Engineer: The target is CheW, a chemotaxis coupling protein from a candidate division NC10 bacterium.

Target sequence: MSQTPGIASPVLAVLPETAPALRACLFALAGSRFAVDVRSAREVAVFDEITAMPRAPRHLVGVANLRGTVLPITDIRALLGLPEARSARSARTLVLRDGALVAAVVVDTVLGLEPFDEIEPADSPVAARVRCPRQFVAGWIAWAGEMLPLLDVPRVLAALRPTTRADEPAQGGPA

Starting 65-residue minibinder: MSLKEFEKISKKKVKKEDIKTFNKFFKQYAEIREEFDIASDEDDDFTLDDVKNFLKQFKKFKKSQ

The two are predicted to dock like this:
Amino acid sequence: MSQTPGIASPVLAVLPETAPALRACLFALAGSRFAVDVRSAREVAVFDEITAMPRAPRHLVGVANLRGTVLPITDIRALLGLPEARSARSARTLVLRDGALVAAVVVDTVLGLEPFDEIEPADSPVAARVRCPRQFVAGWIAWAGEMLPLLDVPRVLAALRPTTRADEPAQGGPA
Amino acid sequence: MSLKEFEKISKKKVKKEDIKTFNKFFKQYAEIREEFDIASDEDDDFTLDDVKNFLKQFKKFKKSQ
Repeated sequence: MSQTPGIASPVLAVLPETAPALRACLFALAGSRFAVDVRSAREVAVFDEITAMPRAPRHLVGVANLRGTVLPITDIRALLGLPEARSARSARTLVLRDGALVAAVVVDTVLGLEPFDEIEPADSPVAARVRCPRQFVAGWIAWAGEMLPLLDVPRVLAALRPTTRADEPAQGGPA
Repeated sequence: MSLKEFEKISKKKVKKEDIKTFNKFFKQYAEIREEFDIASDEDDDFTLDDVKNFLKQFKKFKKSQ
């Protein structure tokens, strides 16, 4: 089988011959569906009791212990422009990681792990009507007849934390 | 929050043998407070339920060590 010559240059012309371009963990939250790269998802964890932290921002539900690691339990609904959650004592979470940044993110359910051959660019018009703040979209994937946002996990995890300097972003506005 | 502040608020003493483990647990808790820029108005806002939940988490942490 001959290969086409001349694919010397463009990184944009990636040839995904044997493996998918992405393996993603899919989850549901507030009636919407989202994806994260499986390499950013550590595990699904359910917490029965969460310890609130006084004066915490609204997106920090509290802390809980997962096998000797104390994790922040976080609610990303507001970051994603979603309706606020009802208060609950237990949380199903997807533990996300980007380097040293770790958070258990509250989800409604985990839908599964799926391979994808194509990822639409974050600025693509193919998902123009999907409501998700674009700063948190790494790309779009087609699943079950809809376009889902592939979340930019580093940006999501960073946005759960305030900026550390004088450049303080405004509180998340309406999207 | 220091061990002494916790004991004052909770009205409970941490056993001498647990002090090292408590400090390790508290360090992780404090790191999260700092990471999320939570005001360092130490522990004025803890309720009895907050203390109870904190102790449950500490017990789980202790068992995992």

Where does it sit?

Analyst: Its second and third helices cover CheW's strand residues Val63, Val70 and Pro72, flanked by the Glu49 to Pro57 loop and Leu160 to Pro162. All structures and outcomes here are model predictions, so experiments might disagree.

Engineer: What about binder mutations Gln28 to His and Phe54 to Arg? Gln28 packs against CheW's Val70 and hydrogen-bonds to its backbone; Phe54 grazes CheW's Thr51.

Analyst: The mutant ranks far lower, with no reliable pose. Histidine may miss the backbone bond, or arginine may disturb the binder's packing.

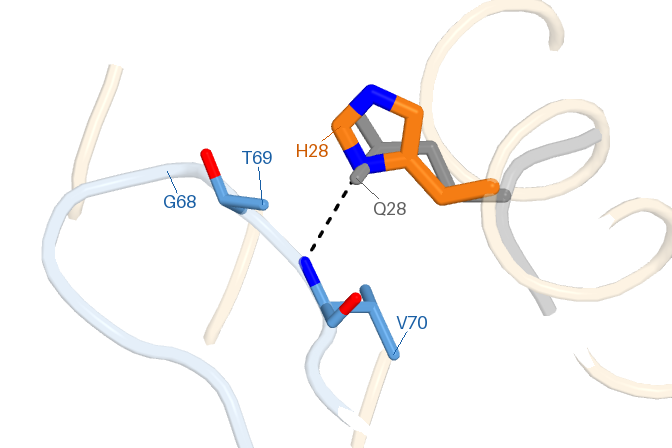
Gln28 to His near CheW's Val70, with the old side chain gray, the new orange and target residues blue. Only one of the repeated predictions is pictured each time, with dashes for its possible hydrogen bonds; the text counts only contacts that most of the models share.

Engineer: And Asp37 to Ser, Phe46 to Asp and Lys60 to Leu? They touch CheW's Pro162, Pro54 (lightly) and Asn65, respectively.

Analyst: Predicted affinity holds level, so the parent sequence stays. Asp46 forms a salt bridge with CheW's Arg55, but Ser37 and Leu60 make only faint contacts, perhaps offsetting it.

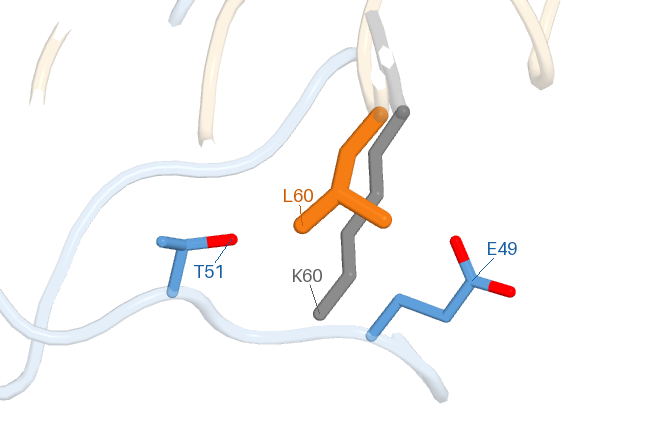
Lys60 to Leu near CheW's Glu49 and Thr51, with the old binder laid onto the new pose.

Engineer: Ile32 to Val, Ile38 to Leu and Asn53 to Ser? On CheW, Ile32 contacts Met53, Val63, Val70, Leu71 and Pro72; Ile38 contacts Met53, Arg55 and Ala56; Asn53 hydrogen-bonds to Thr51.

Analyst: It ranks about the same and isn't kept. Val32 still reaches the target's Met53, Val63 and Pro72, Leu38 keeps similar neighbors, and Ser53 bonds to the target's Ala52 backbone. Enough hydrophobic packing apparently survives.

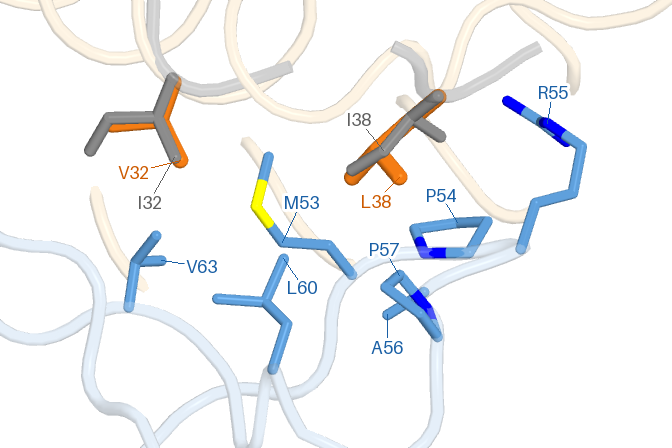
Ile38 to Leu and Ile32 to Val near CheW's Met53, Arg55, Ala56 and Val63.

Engineer: Asp37 to Met and Ser64 to Asp? Asp37 lies against CheW's Pro162; Ser64 touches its Arg67 and bonds to its Gly68 backbone.

Analyst: This mutant is predicted to bind more tightly and becomes the parent sequence. Met37 spans the target's Pro162 and Thr164, while Asp64 only brushes its Asn65. Methionine may suit a proline ring better than a charge does, though neither mutation is isolated.

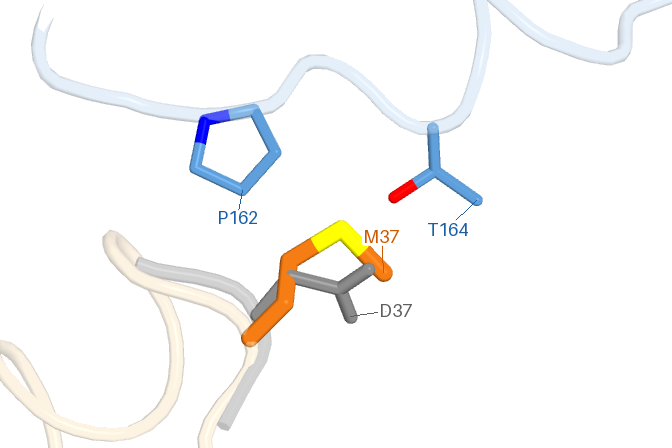
Asp37 to Met beside CheW's Pro162 and Thr164.

Engineer: Phe36 to Tyr, Asn53 to Asp and Lys60 to Leu? Phe36 sits among CheW's Pro57, Leu60, Pro72, Thr74, Leu160 and Arg161. The other two bond to the target's backbone at Ala52 and Asp48.

Analyst: Predicted affinity increases, and all three carry forward. The pose shifts: Tyr36 keeps the target's Leu60, Pro72, Leu160 and Arg161, while binder Asp53 and Leu60 make backbone bonds with CheW's Thr51 and Asn65. Binder Met37 moves to CheW's Arg55 and Ala56. The gain may reflect this overall reseating.

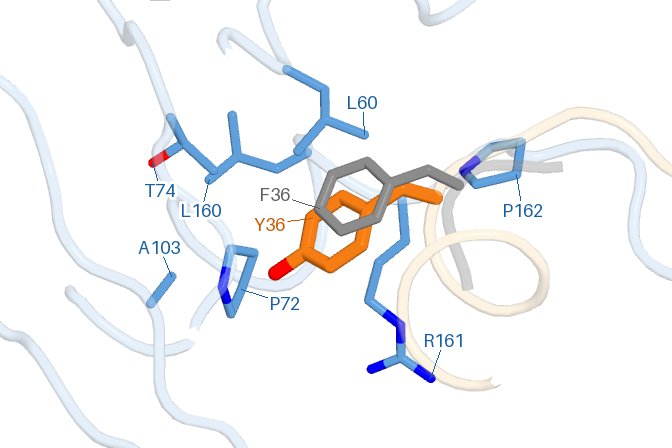
Phe36 to Tyr among CheW's Leu60, Pro72, Leu160 and Arg161.

Engineer: Lys15 to Glu, Ile38 to Pro and Lys56 to Arg? Lys15 has no lasting target contact, Ile38 now rests on CheW's Pro162, and Lys56 grazes its Glu49.

Analyst: That underperforms heavily in silico and is dropped. Arg56 gains a salt bridge to the target's Glu49, Pro38 loosens against Pro162, and Glu15 stays clear. These contacts don't explain so large a fall.

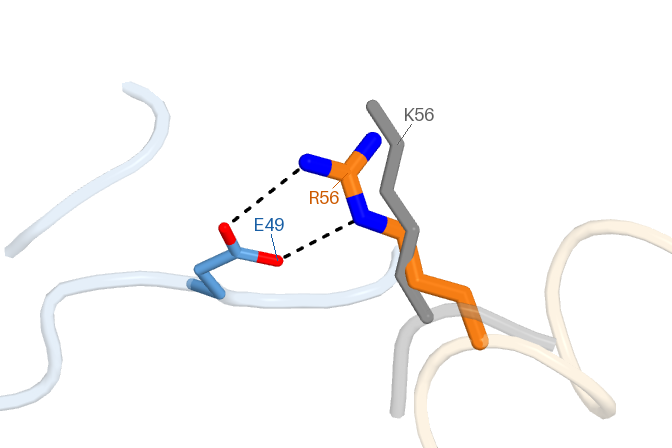
Lys56 to Arg beside CheW's Glu49.

Engineer: What if Lys56 to Arg comes with Asp50 to Asn? Asp50 leans on CheW's Pro54.

Analyst: The ranking hardly moves, and the parent sequence stands. Arg56 again pairs with the target's Glu49, while Asn50 eases off Pro54. Arginine alone probably doesn't account for the previous fall.

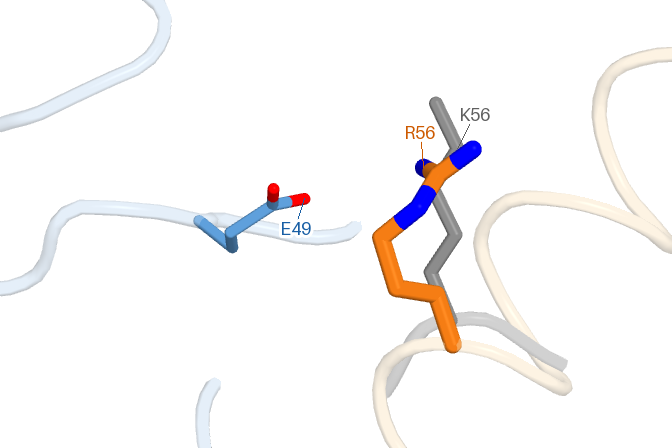
Lys56 to Arg with CheW's Glu49.

Engineer: Ile32 to Met and Ile38 to Tyr? Ile32 covers the hydrophobic patch around CheW's Val63 and Pro72; Ile38 touches its Pro162.

Analyst: Predicted affinity decreases sharply, and no dependable pose emerges, so neither stays. Long, flexible methionine may fit poorly where branched isoleucine and valine fit, but tyrosine could contribute.

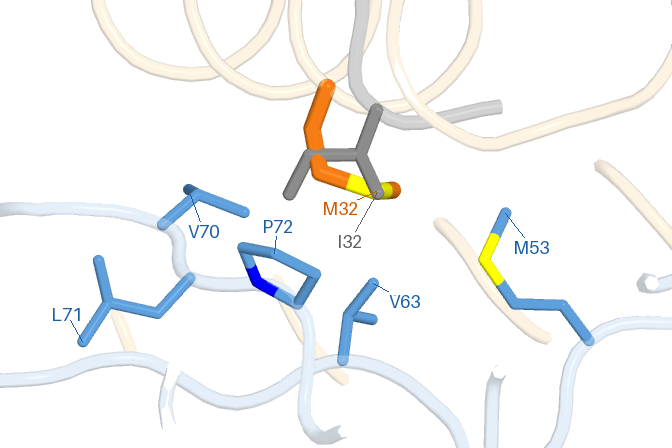
Ile32 to Met by CheW's Met53, Val63, Val70, Leu71 and Pro72.

Engineer: Ile38 to Pro, Asp44 to Pro and Phe54 to Leu? Ile38 contacts CheW's Pro162, Asp44 has no steady partner, and Phe54 skims CheW's Thr51.

Analyst: It outperforms the parent sequence in silico and replaces it. Leu54 settles against the target's Thr51, while the new prolines only brush CheW. Closer packing or a stiffer loop could help. Pro38 is evidently not harmful in every setting.

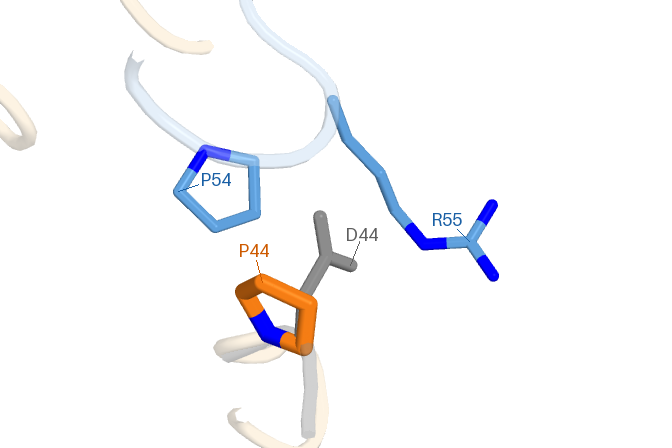
Asp44 to Pro near CheW's Pro54 and Arg55.

Engineer: Lys56 to Arg, Gln57 to Tyr and Gln65 to Asp? Gln57 hydrogen-bonds to CheW's Thr51 and the backbone of its Glu49 and Asn65. Lys56 and Gln65 graze its Glu49 and Gly68.

Analyst: This one is predicted to bind much more weakly and is discarded. Tyr57 packs against the target's Thr51, Val63, Ala64 and Val70 but makes none of those bonds. Arg56 forms no salt bridge, and Asp65 loses contact. Glutamine's amide both donates and accepts hydrogen bonds, so its loss is the likeliest cause.

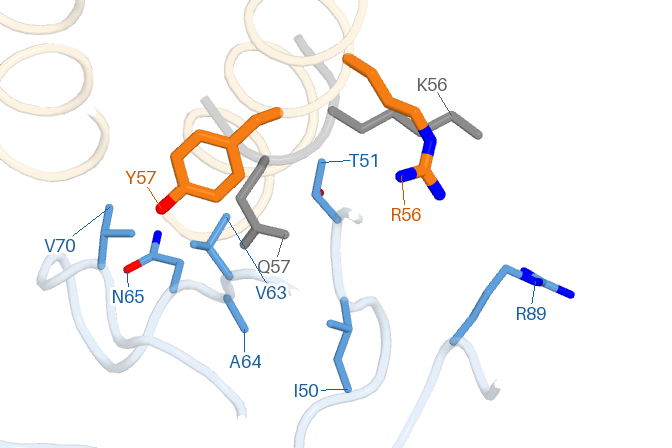
Gln57 to Tyr and Lys56 to Arg near CheW's Thr51, Val63, Ala64 and Asn65.

Engineer: Tyr36 to Trp and Pro38 to Tyr? Tyr36 nestles between CheW's Pro72 and Leu160; Pro38 skims its Pro162.

Analyst: Predicted affinity is essentially unchanged, and neither is adopted. Trp36 trades the target's Leu60 and Thr74 for Leu101 and Ala103, suggesting room for various aromatics. Tyr38 rests on its Pro162, which casts more suspicion on Met32 earlier.

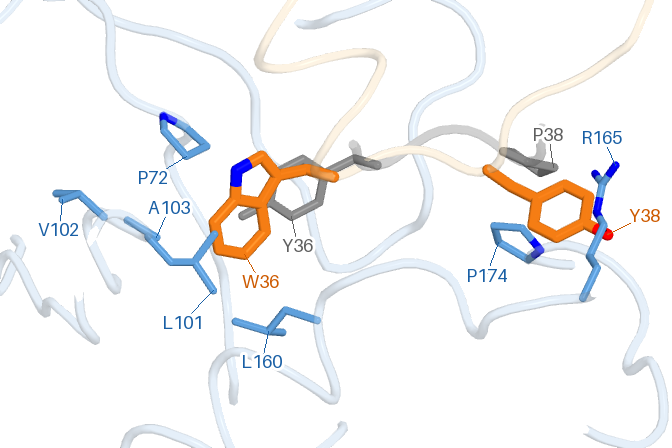
Tyr36 to Trp and Pro38 to Tyr near CheW's Pro72, Leu101, Ala103 and Leu160.

Engineer: Lys13 to Leu and Asp50 to Asn? Lys13, in the first helix, is clear of the target; Asp50 touches CheW's Pro54.

Analyst: The mutant ranks higher and is the new parent sequence. Leu13 stays off the target and Asn50 keeps the same contact, so the interface offers no explanation. Leucine might stabilize the binder itself.

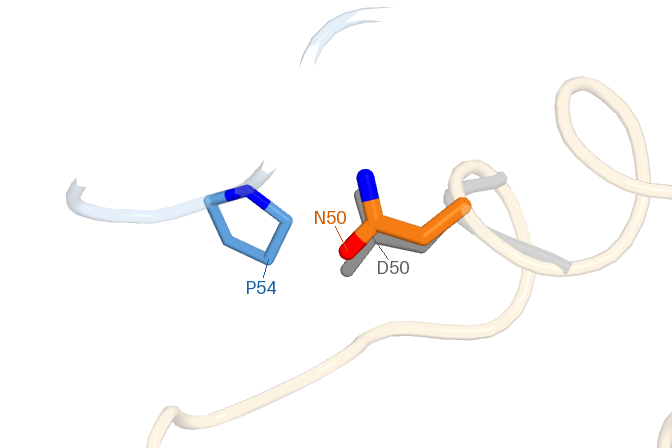
Asp50 to Asn beside CheW's Pro54.

Engineer: Asp43 to Tyr and Asp53 to Glu? Asp43 brushes CheW's Arg55; Asp53 makes a backbone bond with its Thr51.

Analyst: It performs comparably in silico and isn't retained. Tyr43 has no steady contact, and Glu53 approaches the target's like-charged Glu49. A new bond from binder Arg33 to CheW's Pro54 backbone may compensate.

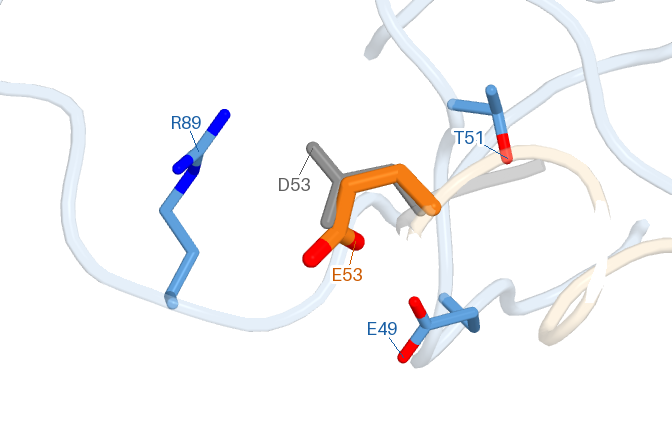
Asp53 to Glu near CheW's Glu49, Thr51 and Arg89.

Engineer: Met37 to Val, Asn50 to Asp and Gln65 to Asn? On CheW, Met37 contacts Arg55 and Ala56, Asn50 contacts Pro54, and Gln65 grazes Gly68.

Analyst: The ranking is similar, so the parent sequence remains. Val37 keeps only the target's Ala56, and the others keep their partners. Position 50 seems indifferent to charge, hinting that Leu13 mattered more in the earlier pair.

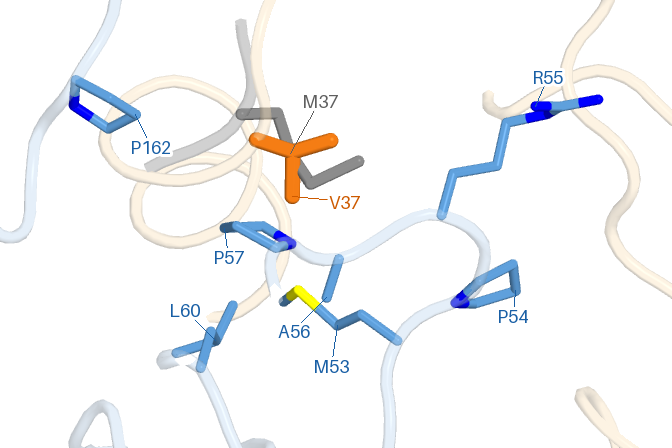
Met37 to Val near CheW's Arg55 and Ala56.

Engineer: Tyr29 to Ala, Glu35 to Gln and Phe61 to Tyr? On CheW, Tyr29 covers Met53 and Val63, Glu35 salt-bridges Arg161, and Phe61 contacts Asn65, Gly68 and Val70.

Analyst: Predicted affinity decreases steeply, and all are rejected. Ala29 scarcely reaches the target, Gln35 loses the salt bridge, and Tyr61 loses steady contact. Any of these losses could be responsible.

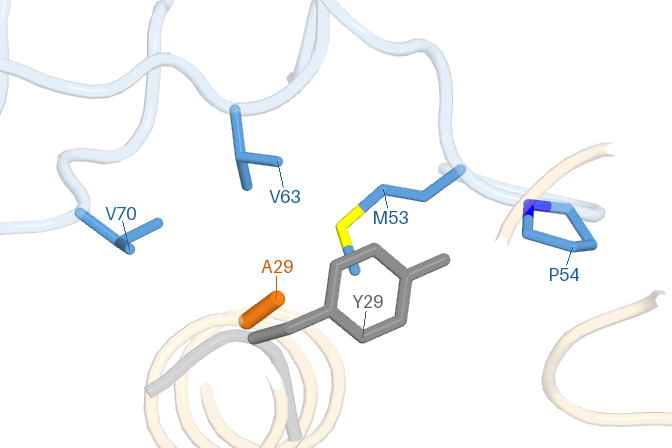
Tyr29 to Ala near CheW's Met53, Val63 and Val70.

Engineer: Pro38 to Ile and Pro44 to Asp? Pro38 lightly touches CheW's Pro162, and Pro44 its Pro54 and Arg55.

Analyst: It ranks on a par and isn't kept. Ile38 packs against the target's Pro162, while Asp44 loses contact. The prolines look dispensable, so Leu54 may have mattered more when they came in together.

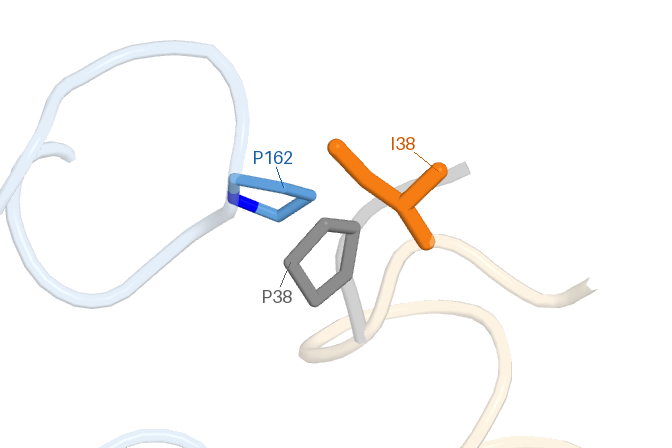
Pro38 to Ile beside CheW's Pro162.

Engineer: Which design is best overall?

Analyst: The parent sequence that emerges from Lys13 to Leu and Asp50 to Asn. It also carries Tyr36, Met37, Pro38, Pro44, Asp53, Leu54, Leu60 and Asp64, and ranks far higher than the start, with a confidently predicted interface.

Final sequence: MSLKEFEKISKKLVKKEDIKTFNKFFKQYAEIREEYMPASDEDPDFTLDNVKDLLKQFKLFKKDQ

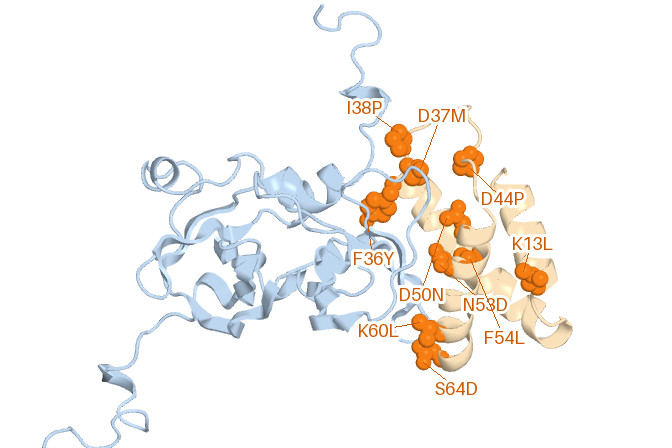
The final complex, with CheW pale blue, the binder pale orange and side chains differing from the start as orange spheres.

Engineer: So what does this target want?

Analyst: The predictions favor a hydrophobic center: binder Phe25, Tyr29, Phe61 and a branched side chain at 32 over CheW's Met53, Val63, Val70 and Pro72, plus an aromatic at 36 near CheW's Leu160. Around it, they favor binder Gln28 and Gln57 bonding to the target's backbone, and Glu35 pairing with its Arg161. Binder positions 37, 38, 44, 50 and 53 tolerate variety.

They disfavor mutants that replace those glutamines with rings, put methionine at 32 or arginine at 54, or alter Tyr29, Glu35 and Phe61 together, though each of these mutations appears only alongside others. Extra salt bridges to CheW's Glu49 or Arg55 bring no dependable predicted gain.